# A nanobody against ribosome-binding factor A

The target is ribosome-binding factor A from Candidatus Izimaplasma, a member of a bacterial protein family that helps the small ribosomal subunit mature. The site spans a helical face, neighbouring strands and their loops. The binder is a nanobody of 124 residues, numbered sequentially along the chain rather than by an antibody scheme.

Target sequence: MSRIDHLQTSILRALTNIYRRDVKDDAIGFMTITEVRLTNDYSYLTIYYTILGADNKRAAAGKALERSSRFVRSRLAQTVKMRKVPNLLFKYDESLDHGNLITEGLKKVLTEDE

Starting nanobody: QVQLVESGGGLVQAGGSLRLSCAASERTITILDMGWFRQAPGKEREFVAAINWDSGSTDYADSVKGRFTISRDNNKNTISLQMNSLKPEDTAVYYCAAAFSYYEGDRYIAKYHWGQGTQVTVSS

Modelled complex:
């Protein structure tokens, strides 16, 4: 496992705990981080997430993630030793949704719920 | 390999009750959240209820508040959905869903998974 991969595993575990224990914003709901990607220069951390909840709560959850981002970034810096604390980017993990049947449709047509 | 196994579905008259159960079959996982979704014929899958595994905090769809209760048994990796005052519009396939984590070697993995579903039919 590479140095970045090891760090990403530590970050994923830390963020999971931070959002479950330290963030007190109900609009986030039952969010699960499924993957993180850190750039080689540590400038950006992309956080992929999904919501165990109603689809109409997705926009509110996204806004809540953005407004709590500074607090979470600070808590992450206290928890995981890094050369540089990255800026946080949030992306909803669409791969778990059954959705659009067009261009990404091969993925959607072959996707089954697990 | 994680499996979610639902049980407790069936046919019930309007006003009746059913209790659904869902068990996670793997013992090496950490459950983060669990919940229930449902899908009626010709409709999109909709959220019903969820529970945070650590805190026990719950959330419900507006259409089931006051009638349905989600609960957990941490020792058995099981959730239940007590469904009271059932209506014909509650007729659907009910799916258990879970967010869980585990280690694959040194890799920490978090996943979101659905069960196979159990049929609930409420007759008038």
């Amino acid at each position: 496992m590479s140095r970045i991969d090891h760090l990403q595993t530590s970050i994923l575990r830390a963020l999971t705990n931070i959002y479950r224990r330290d963030v007190k914003d109900d609009a986030i709901g039952f969010m699960t981080i499924t993957e993180v990607r850190l750039t080689n220069d540590y400038s950006y951390l992309t956080i992929y997430y999904t919501i165990l909840g109603a689809d109409n709560k997705r926009a509110a959850a996204g806004k809540a993630l953005e407004r709590s981002s500074r607090f979470v970034r600070s808590r992450l810096a206290q928890t995981v030793k890094m050369r540089k604390v990255p800026n946080l980017l949030f992306k909803y993990d669409e791969s778990l949704d059954h959705g659009n049947l067009i261009t990404e449709g091969l993925k959607k047509v072959l996707t089954e719920d697990e | 390999q994680v499996q979610l196994v639902e049980s407790g579905g069936g046919l019930v008259q309007a006003g009746g009750s059913l209790r659904l159960s869902c068990a996670a079959s793997e013992r090496t996982i950490t459950i983060l959240d669990m919940g229930w979704f449902r899908q009626a014929p010709g409709k999109e899958r909709e959220f019903v209820a969820a529970i945070n595994w650590d805190s026990g905090s719950t959330d419900y769809a507006d259409s089931v508040k006051g009638r349905f209760t989600i609960s957990r048994d941490n020792n058995k990796n099981t959730i239940s959905l007590q469904m009271n005052s059932l209506k014909p519009e509650d007729t659907a396939v009910y799916y258990c869903a879970a967010a869980f984590s585990y280690y694959e070697g040194d890799r920490y993995i978090a996943k979101y998974h659905w069960g196979q579903g159990t049929q609930v039919t409420v007759s008038s």

In the starting model, the binder's CDR3 lies against the target helix carrying Thr9, Leu12 and Arg13, and reaches across to target Thr32 and Thr50 in the strands. CDR1 and CDR2 gather around target Arg20 and Phe30, while framework aromatics meet the loop at target Leu52.

Every structure here is a computed model, and every effect on binding is a prediction from such models, with nothing measured. Each design is made from, and compared with, the best one so far, which I call the parent. All edits are in the binder.

## Around the target's Arg13, Arg20 and Phe30

Here's what Y103R in CDR3 does to this binder: it sharply lowers predicted affinity. Tyr103 hydrogen-bonds to target Arg13 in the parent, whereas the arginine variant has no reliable docked position to inspect. Putting a positive charge next to another is a plausible cause. Tyr103 stays.

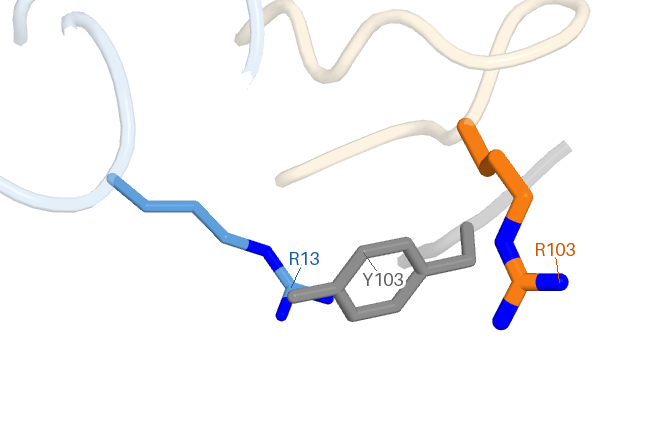
Y103R beside target Arg13, with the old side chain gray, the new one orange and target residues blue. The close-ups each come from a single predicted structure, whose polar contacts are dashed; the text follows the consensus of the predictions, so the two can differ.

If you make N52Y in CDR2, predicted binding goes down steeply. Asn52 hydrogen-bonds to target Arg20, and with tyrosine there the model cannot settle on a placement for the binder. I suspect the ring is too bulky for this spot, though that can't be checked from contacts. The edit is dropped.

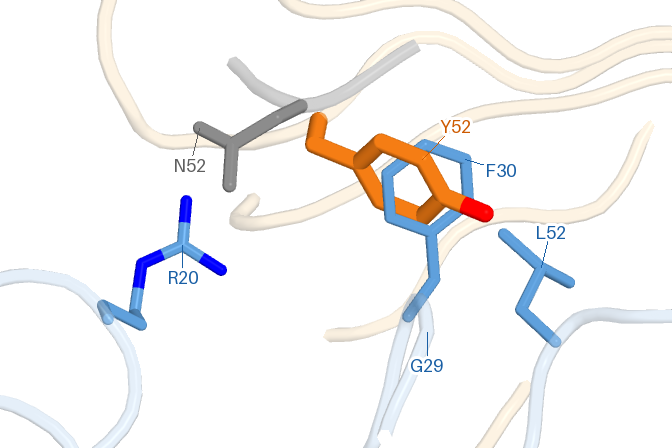
N52Y, laid onto the earlier design's pose, with target Arg20, Gly29, Phe30 and Leu52.

S57R, also in CDR2, is worth a look, because it improves predicted binding. Ser57 only grazes target Phe30, and the longer arginine adds light touches on target Asp26 and Gly29. Its charge may suit the nearby aspartate, but no salt bridge appears and the hydrogen bond from binder Asn52 to target Arg20 is lost, so the contacts explain little. This design becomes the parent.

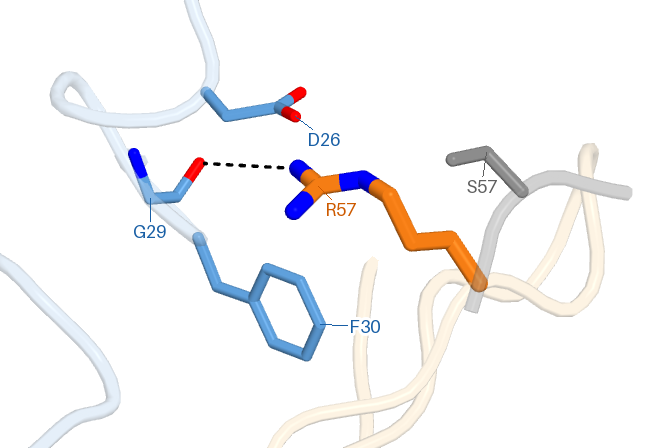
S57R with target Asp26, Gly29 and Phe30.

## CDR3 on the helix, with the neighbouring CDR2

Y108I in CDR3 lowers predicted affinity. The parent's tyrosine lies against target Leu12 and Arg13, while isoleucine contacts target Thr9 and Leu12 and leaves the arginine. Binder Asp54 also loses its salt bridge to target Arg20, and binder Arg107 comes away from target Met1. A flat ring probably covers the long Arg13 side chain better than a short, branched one can. The parent is unchanged.

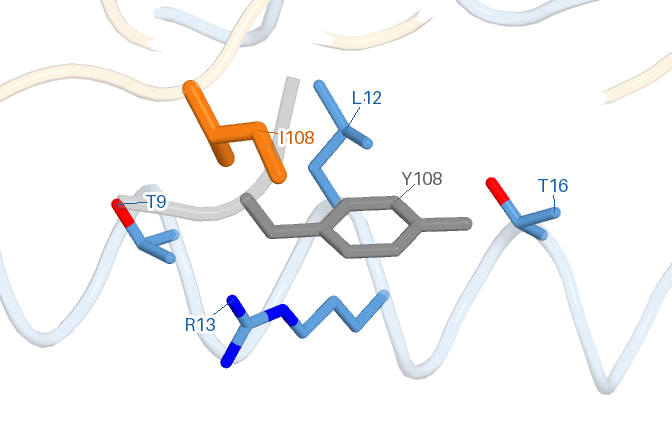
Y108I with target Thr9, Leu12, Arg13 and Thr16.

Make Y108F and Y112I together in CDR3, and predicted binding goes up substantially. Phe108 keeps the contacts with target Leu12 and Arg13, adds Thr16, and makes a backbone hydrogen bond to target Thr9. Ile112 holds on to target Leu52 and Leu96, as the tyrosine did, and also meets target Thr32 and Thr50, although binder Ala50 loses contact with that Leu52.

Both edits remove a hydroxyl, and nonpolar side chains may sit more comfortably among these leucines and threonine methyl groups. I can't divide the credit between them. Both join Arg57 in the new parent.

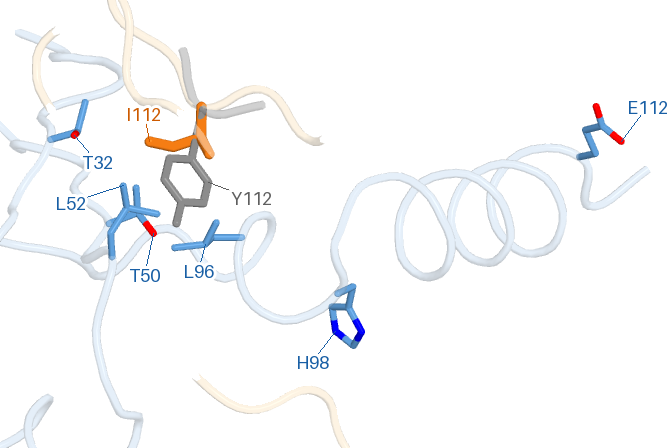
Y112I with target Thr32, Thr50, Leu52, Leu96, His98 and Glu112.

Pairing A50L in CDR2 with D106F in CDR3 is worth a look, because it hardly moves predicted binding. Leu50 keeps alanine's contact with target Phe30 and reaches target Leu52, which gains binder Trp114 as a neighbour but loses binder Phe47. That looks like an exchange of contacts with little net gain. Asp106 only skims target Met1, His6 and Thr9, and phenylalanine skims just Thr9, so the ring finds little to bury itself against. Neither edit is kept.

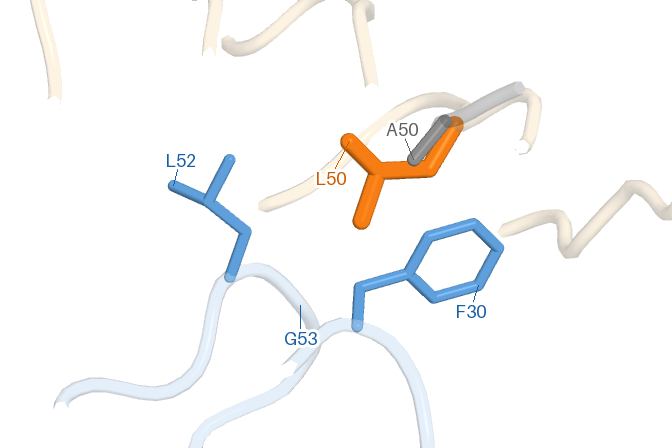
A50L with target Phe30, Leu52 and Gly53.

Here's what A50L does when combined with F108S: predicted affinity falls sharply. Leu50 again reaches target Leu52 as binder Phe47 lets go of it. Ser108 retains only target Arg13, giving up Leu12, Thr16 and the backbone hydrogen bond to Thr9. Since Leu50 is tolerated in the previous design, the missing ring is the likelier cause, as serine is too small to cover this stretch of helix. The parent stands.

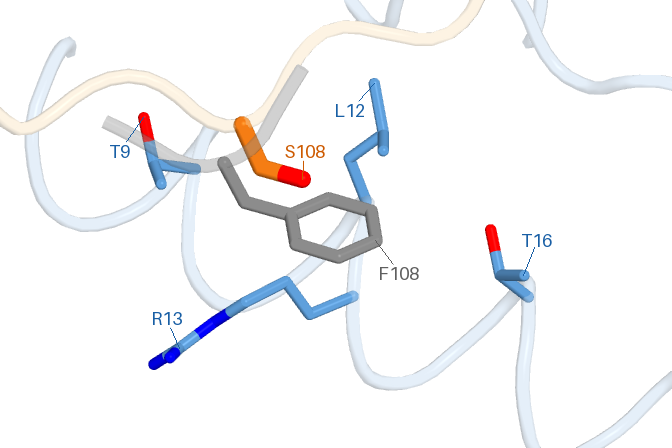
F108S with target Thr9, Leu12, Arg13 and Thr16.

If you make D54A in CDR2 and Y103L in CDR3, predicted binding stays about where it is. Ala54 gives up the salt bridge to target Arg20 and only brushes it. Leu103 still rests on target Arg13 but cannot make the tyrosine's hydrogen bond, and the salt bridge between binder Asp59 and target Lys57 also disappears. These polar links seem dispensable here, perhaps because water competes well for exposed charges. The edits are not carried forward.

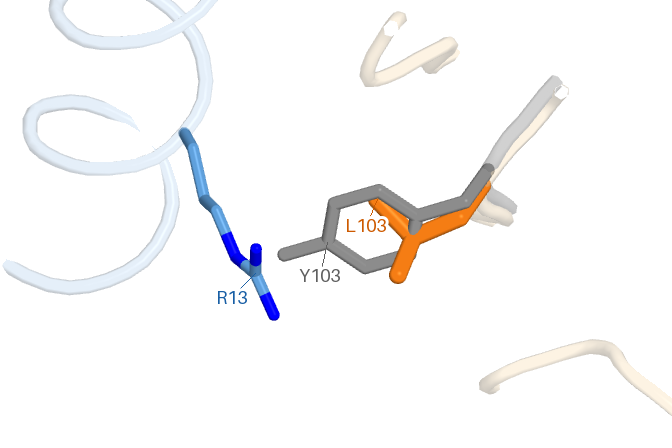
Y103L with target Arg13.

The CDR3 pair Y103D and F108E is worth a look, because it badly impairs predicted binding. Two acids near target Arg13 sound sensible, and Glu108 does form a salt bridge with it. However, it abandons target Thr9, Leu12 and Thr16, while Asp103 loses the tyrosine's hold on Arg13 and finds no lasting partner.

Binder Leu32 and Asp33 gain polar links to target Arg20, and binder Asp59 loses its bridge to target Lys57. My reading is that charge pairing cannot replace nonpolar coverage of this helix. Both edits are discarded.

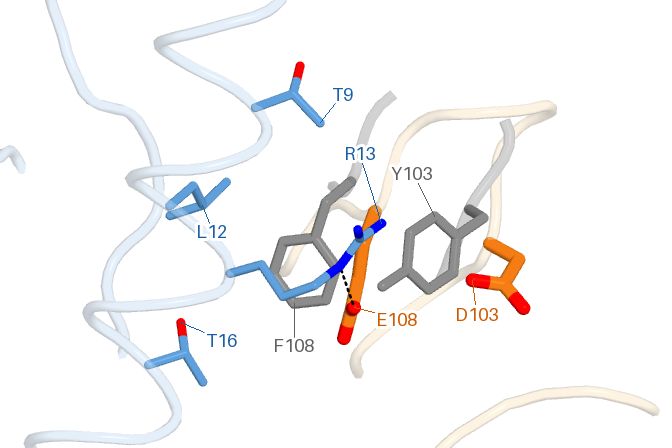
F108E and Y103D with target Thr9, Leu12, Arg13 and Thr16.

## The target's Phe30 loop and N-terminus

Together, D59L in CDR2 and R107T in CDR3 greatly lower predicted affinity. Leu59 stays on target Phe30 but cannot pair with target Lys57, and the short Thr107 only grazes target Met1, which the arginine lay against. The binder shifts, bringing its Leu32 onto target Thr16 and its Asp54 to target Arg21, while its Phe47 leaves target Ala54.

The Lys57 bridge has already been lost once without a predicted cost, so that alone is an unlikely explanation. Either edit could drive the shift, and the parent stays.

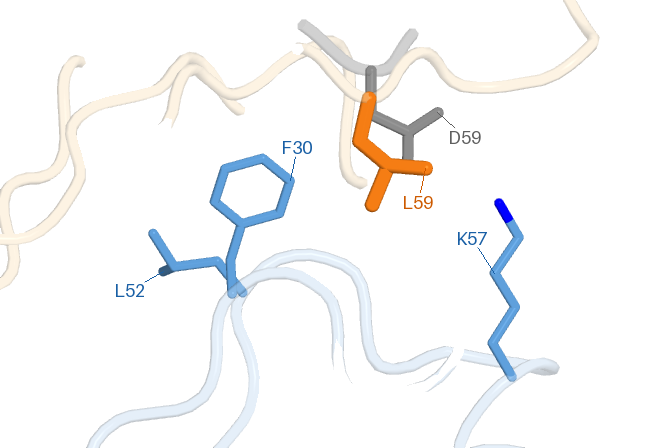
D59L with target Phe30, Leu52 and Lys57.

If you put the original CDR2 serine back with R57S, predicted binding stays roughly level. In this parent Arg57 rests on target Phe30, which serine only just reaches. The arginine's earlier advantage evidently does not show once CDR3 has changed, so I would not treat it as an anchor. With nothing gained by reverting, Arg57 remains.

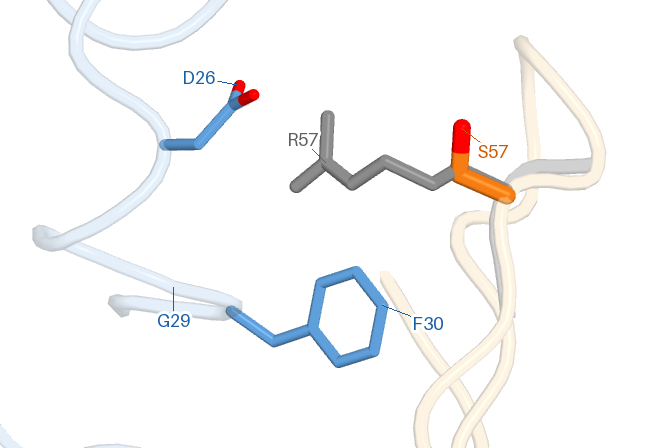
R57S with target Asp26, Gly29 and Phe30.

A50S in CDR2 with R107K in CDR3 is worth a look, because it severely weakens predicted binding. Serine loosens alanine's contact with target Phe30 and puts a hydroxyl by a nonpolar patch. Lysine keeps the arginine's charge but leaves target Met1 and only brushes Thr9, and binder Phe108 loses its backbone hydrogen bond. Both edits look conservative, yet each gives up close contact, and either could be responsible. Neither is kept.

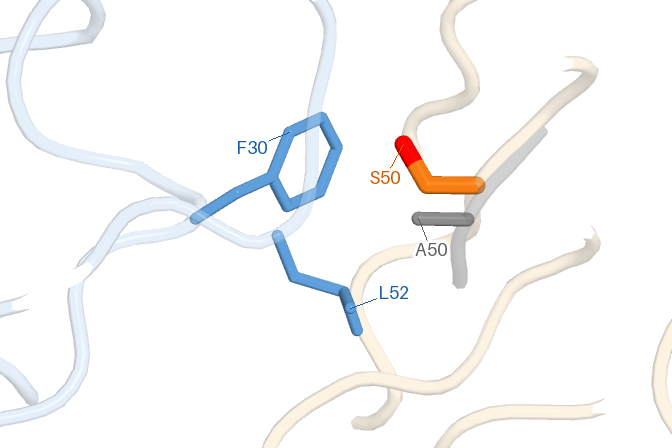
A50S with target Phe30 and Leu52.

Here's what Y103W and R107F do in CDR3: they leave predicted affinity about the same. Trp103 drops the hydrogen bond to target Arg13 but lies against it and Thr9. Phe107 keeps target Met1 and adds Asp5, and binder Asp106 also settles on Met1. Meanwhile, binder Phe108 loses its backbone hydrogen bond and binder Ile112 leaves target Thr32.

Across the variants at binder position 107, covering Met1 seems to matter more than carrying a positive charge, though each comes with a second edit. The parent is retained.

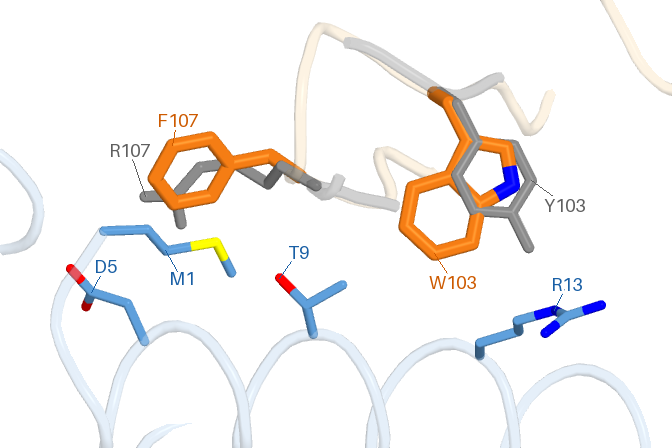
R107F and Y103W with target Met1, Asp5, Thr9 and Arg13.

## CDR1 and the residues beside the target's strands

Make D33V in CDR1 with A110H in CDR3, and predicted binding drops a long way. Val33 keeps target Phe30 and adds Leu52. Ala110 sits lightly against target Thr32, Ile33 and Thr34, whereas histidine presses on target Leu12 and Ile33 and hydrogen-bonds to Thr16.

The binder moves, however, and its Phe108 loses the backbone hydrogen bond while its Ile112 leaves target Thr50. The larger residue at 110 may wedge CDR3 out of place, although the lost aspartate could contribute too. Both edits are dropped.

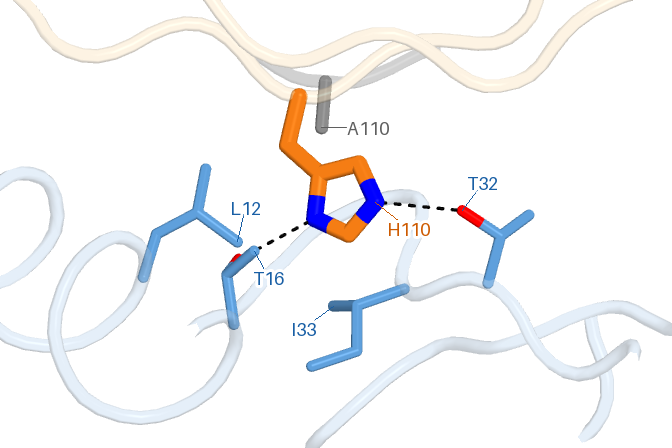
A110H with target Leu12, Thr16, Thr32 and Ile33.

I51Y in CDR2 is worth a look, because it doesn't appreciably move predicted binding. Both side chains make only glancing contact with target Phe30, so the ring probably has little target surface to use. Binder Leu32 gains a backbone hydrogen bond to target Arg20 and binder Asp33 a salt bridge to it, with no evident benefit. Ile51 stays.

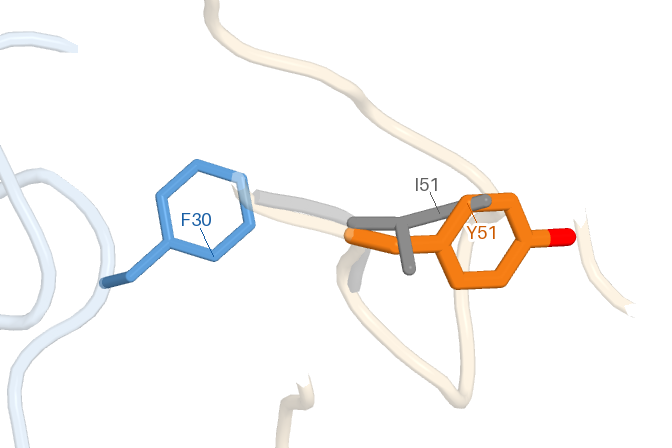
I51Y with target Phe30.

The CDR1 edits L32P and D33Y markedly lower predicted affinity. Leu32 lies along target Arg20, while proline has no persistent contact. Tyr33 meets target Phe30, as the aspartate already does, and binder Phe108 loses its backbone hydrogen bond. Proline may distort the loop, and tyrosine removes an acid near Arg20, but this pair cannot separate the two effects. The parent is unchanged.

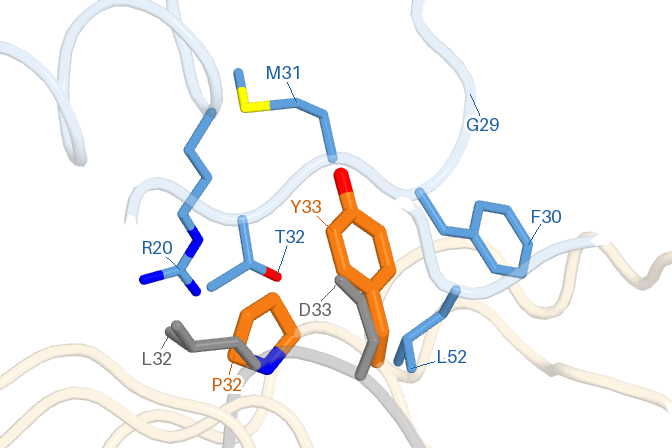
D33Y and L32P with target Arg20, Gly29, Phe30, Met31, Thr32 and Leu52.

If you make I51K in CDR2 and A110W in CDR3, predicted binding goes down heavily. Lys51 stays at the fringe of target Phe30, like the isoleucine. Trp110 replaces alanine's light touch with broad contact on target Thr16, Met31, Thr32 and Ile33, but binder Ala99 leaves Thr32 and binder Phe108 loses its backbone hydrogen bond.

New polar links from CDR1 to target Arg20, and from binder Arg45 to the backbone of target His98, do not make up the loss. As with histidine, I suspect crowding at 110, although a lysine at the normally inward-facing position 51 could also hurt. Neither edit is kept.

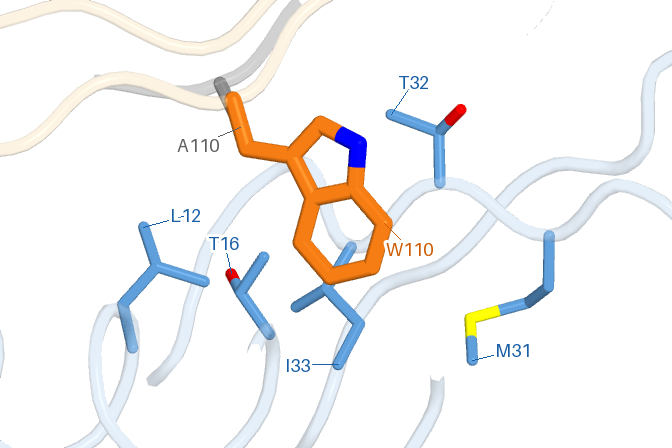
A110W with target Leu12, Thr16, Met31, Thr32 and Ile33.

F100V with K111E in CDR3 is worth a look, because it improves predicted binding. Neither phenylalanine nor valine at 100 has a stable target contact. Lys111 has none either, and glutamate just grazes target Thr32. The contacts don't explain the gain, which might come from the loop's shape or its more negative charge. Both edits are kept.

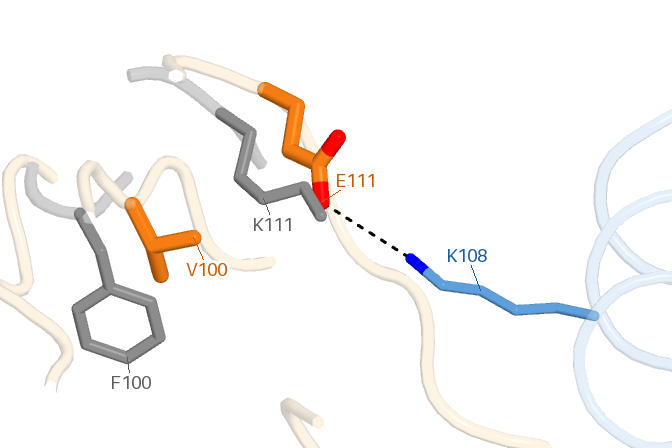
K111E and F100V with target Lys108.

## What this target wants

That design is the best overall, carrying S57R, F100V, Y108F, K111E and Y112I. Its modelled interface is confident, and its predicted binding is far better than that of the starting nanobody.

Final nanobody: QVQLVESGGGLVQAGGSLRLSCAASERTITILDMGWFRQAPGKEREFVAAINWDSGRTDYADSVKGRFTISRDNNKNTISLQMNSLKPEDTAVYYCAAAVSYYEGDRFIAEIHWGQGTQVTVSS

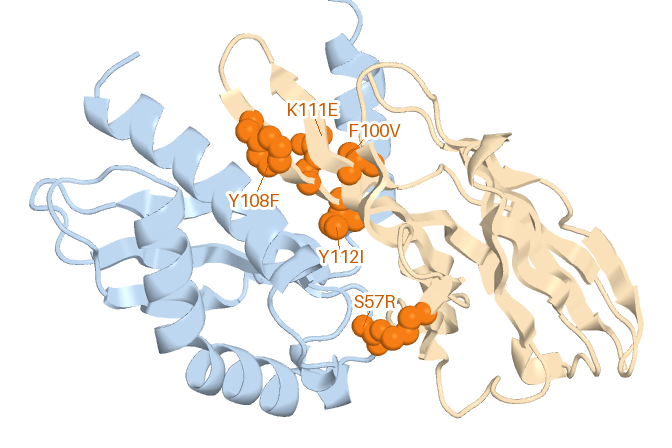
The whole final complex, with the target pale blue, the binder pale orange and side chains that differ from the start as orange spheres.

The predictions favor close nonpolar coverage by CDR3. Binder position 108 does best with an aromatic ring across target Leu12, Arg13 and Thr16, and phenylalanine there works well alongside Ile112 on target Thr32, Thr50 and Leu52. Position 103 tolerates large uncharged side chains, and 107 appears to need one that covers target Met1, such as arginine or phenylalanine. Val100 and Glu111 are favored as a pair, for reasons that remain unclear.

Around that core, the models favor keeping binder Leu32 and Asp33 by target Arg20, Asn52 and Asp59 by target Phe30, and alanine or leucine at 50. The unedited framework also contributes in the final model, with Phe37 and Phe47 on target Leu52, and Arg45, Tyr95 and Trp114 on target Leu101.

The predictions argue against arginine at binder position 103, tyrosine at 52, and a small, branched or acidic residue at 108. From paired edits only, they also caution against aspartate at 103, proline at 32 and bulk at 110. An extra salt bridge or contact is no assurance of better predicted binding, especially when it comes at the cost of CDR3's fit against the helix and strands.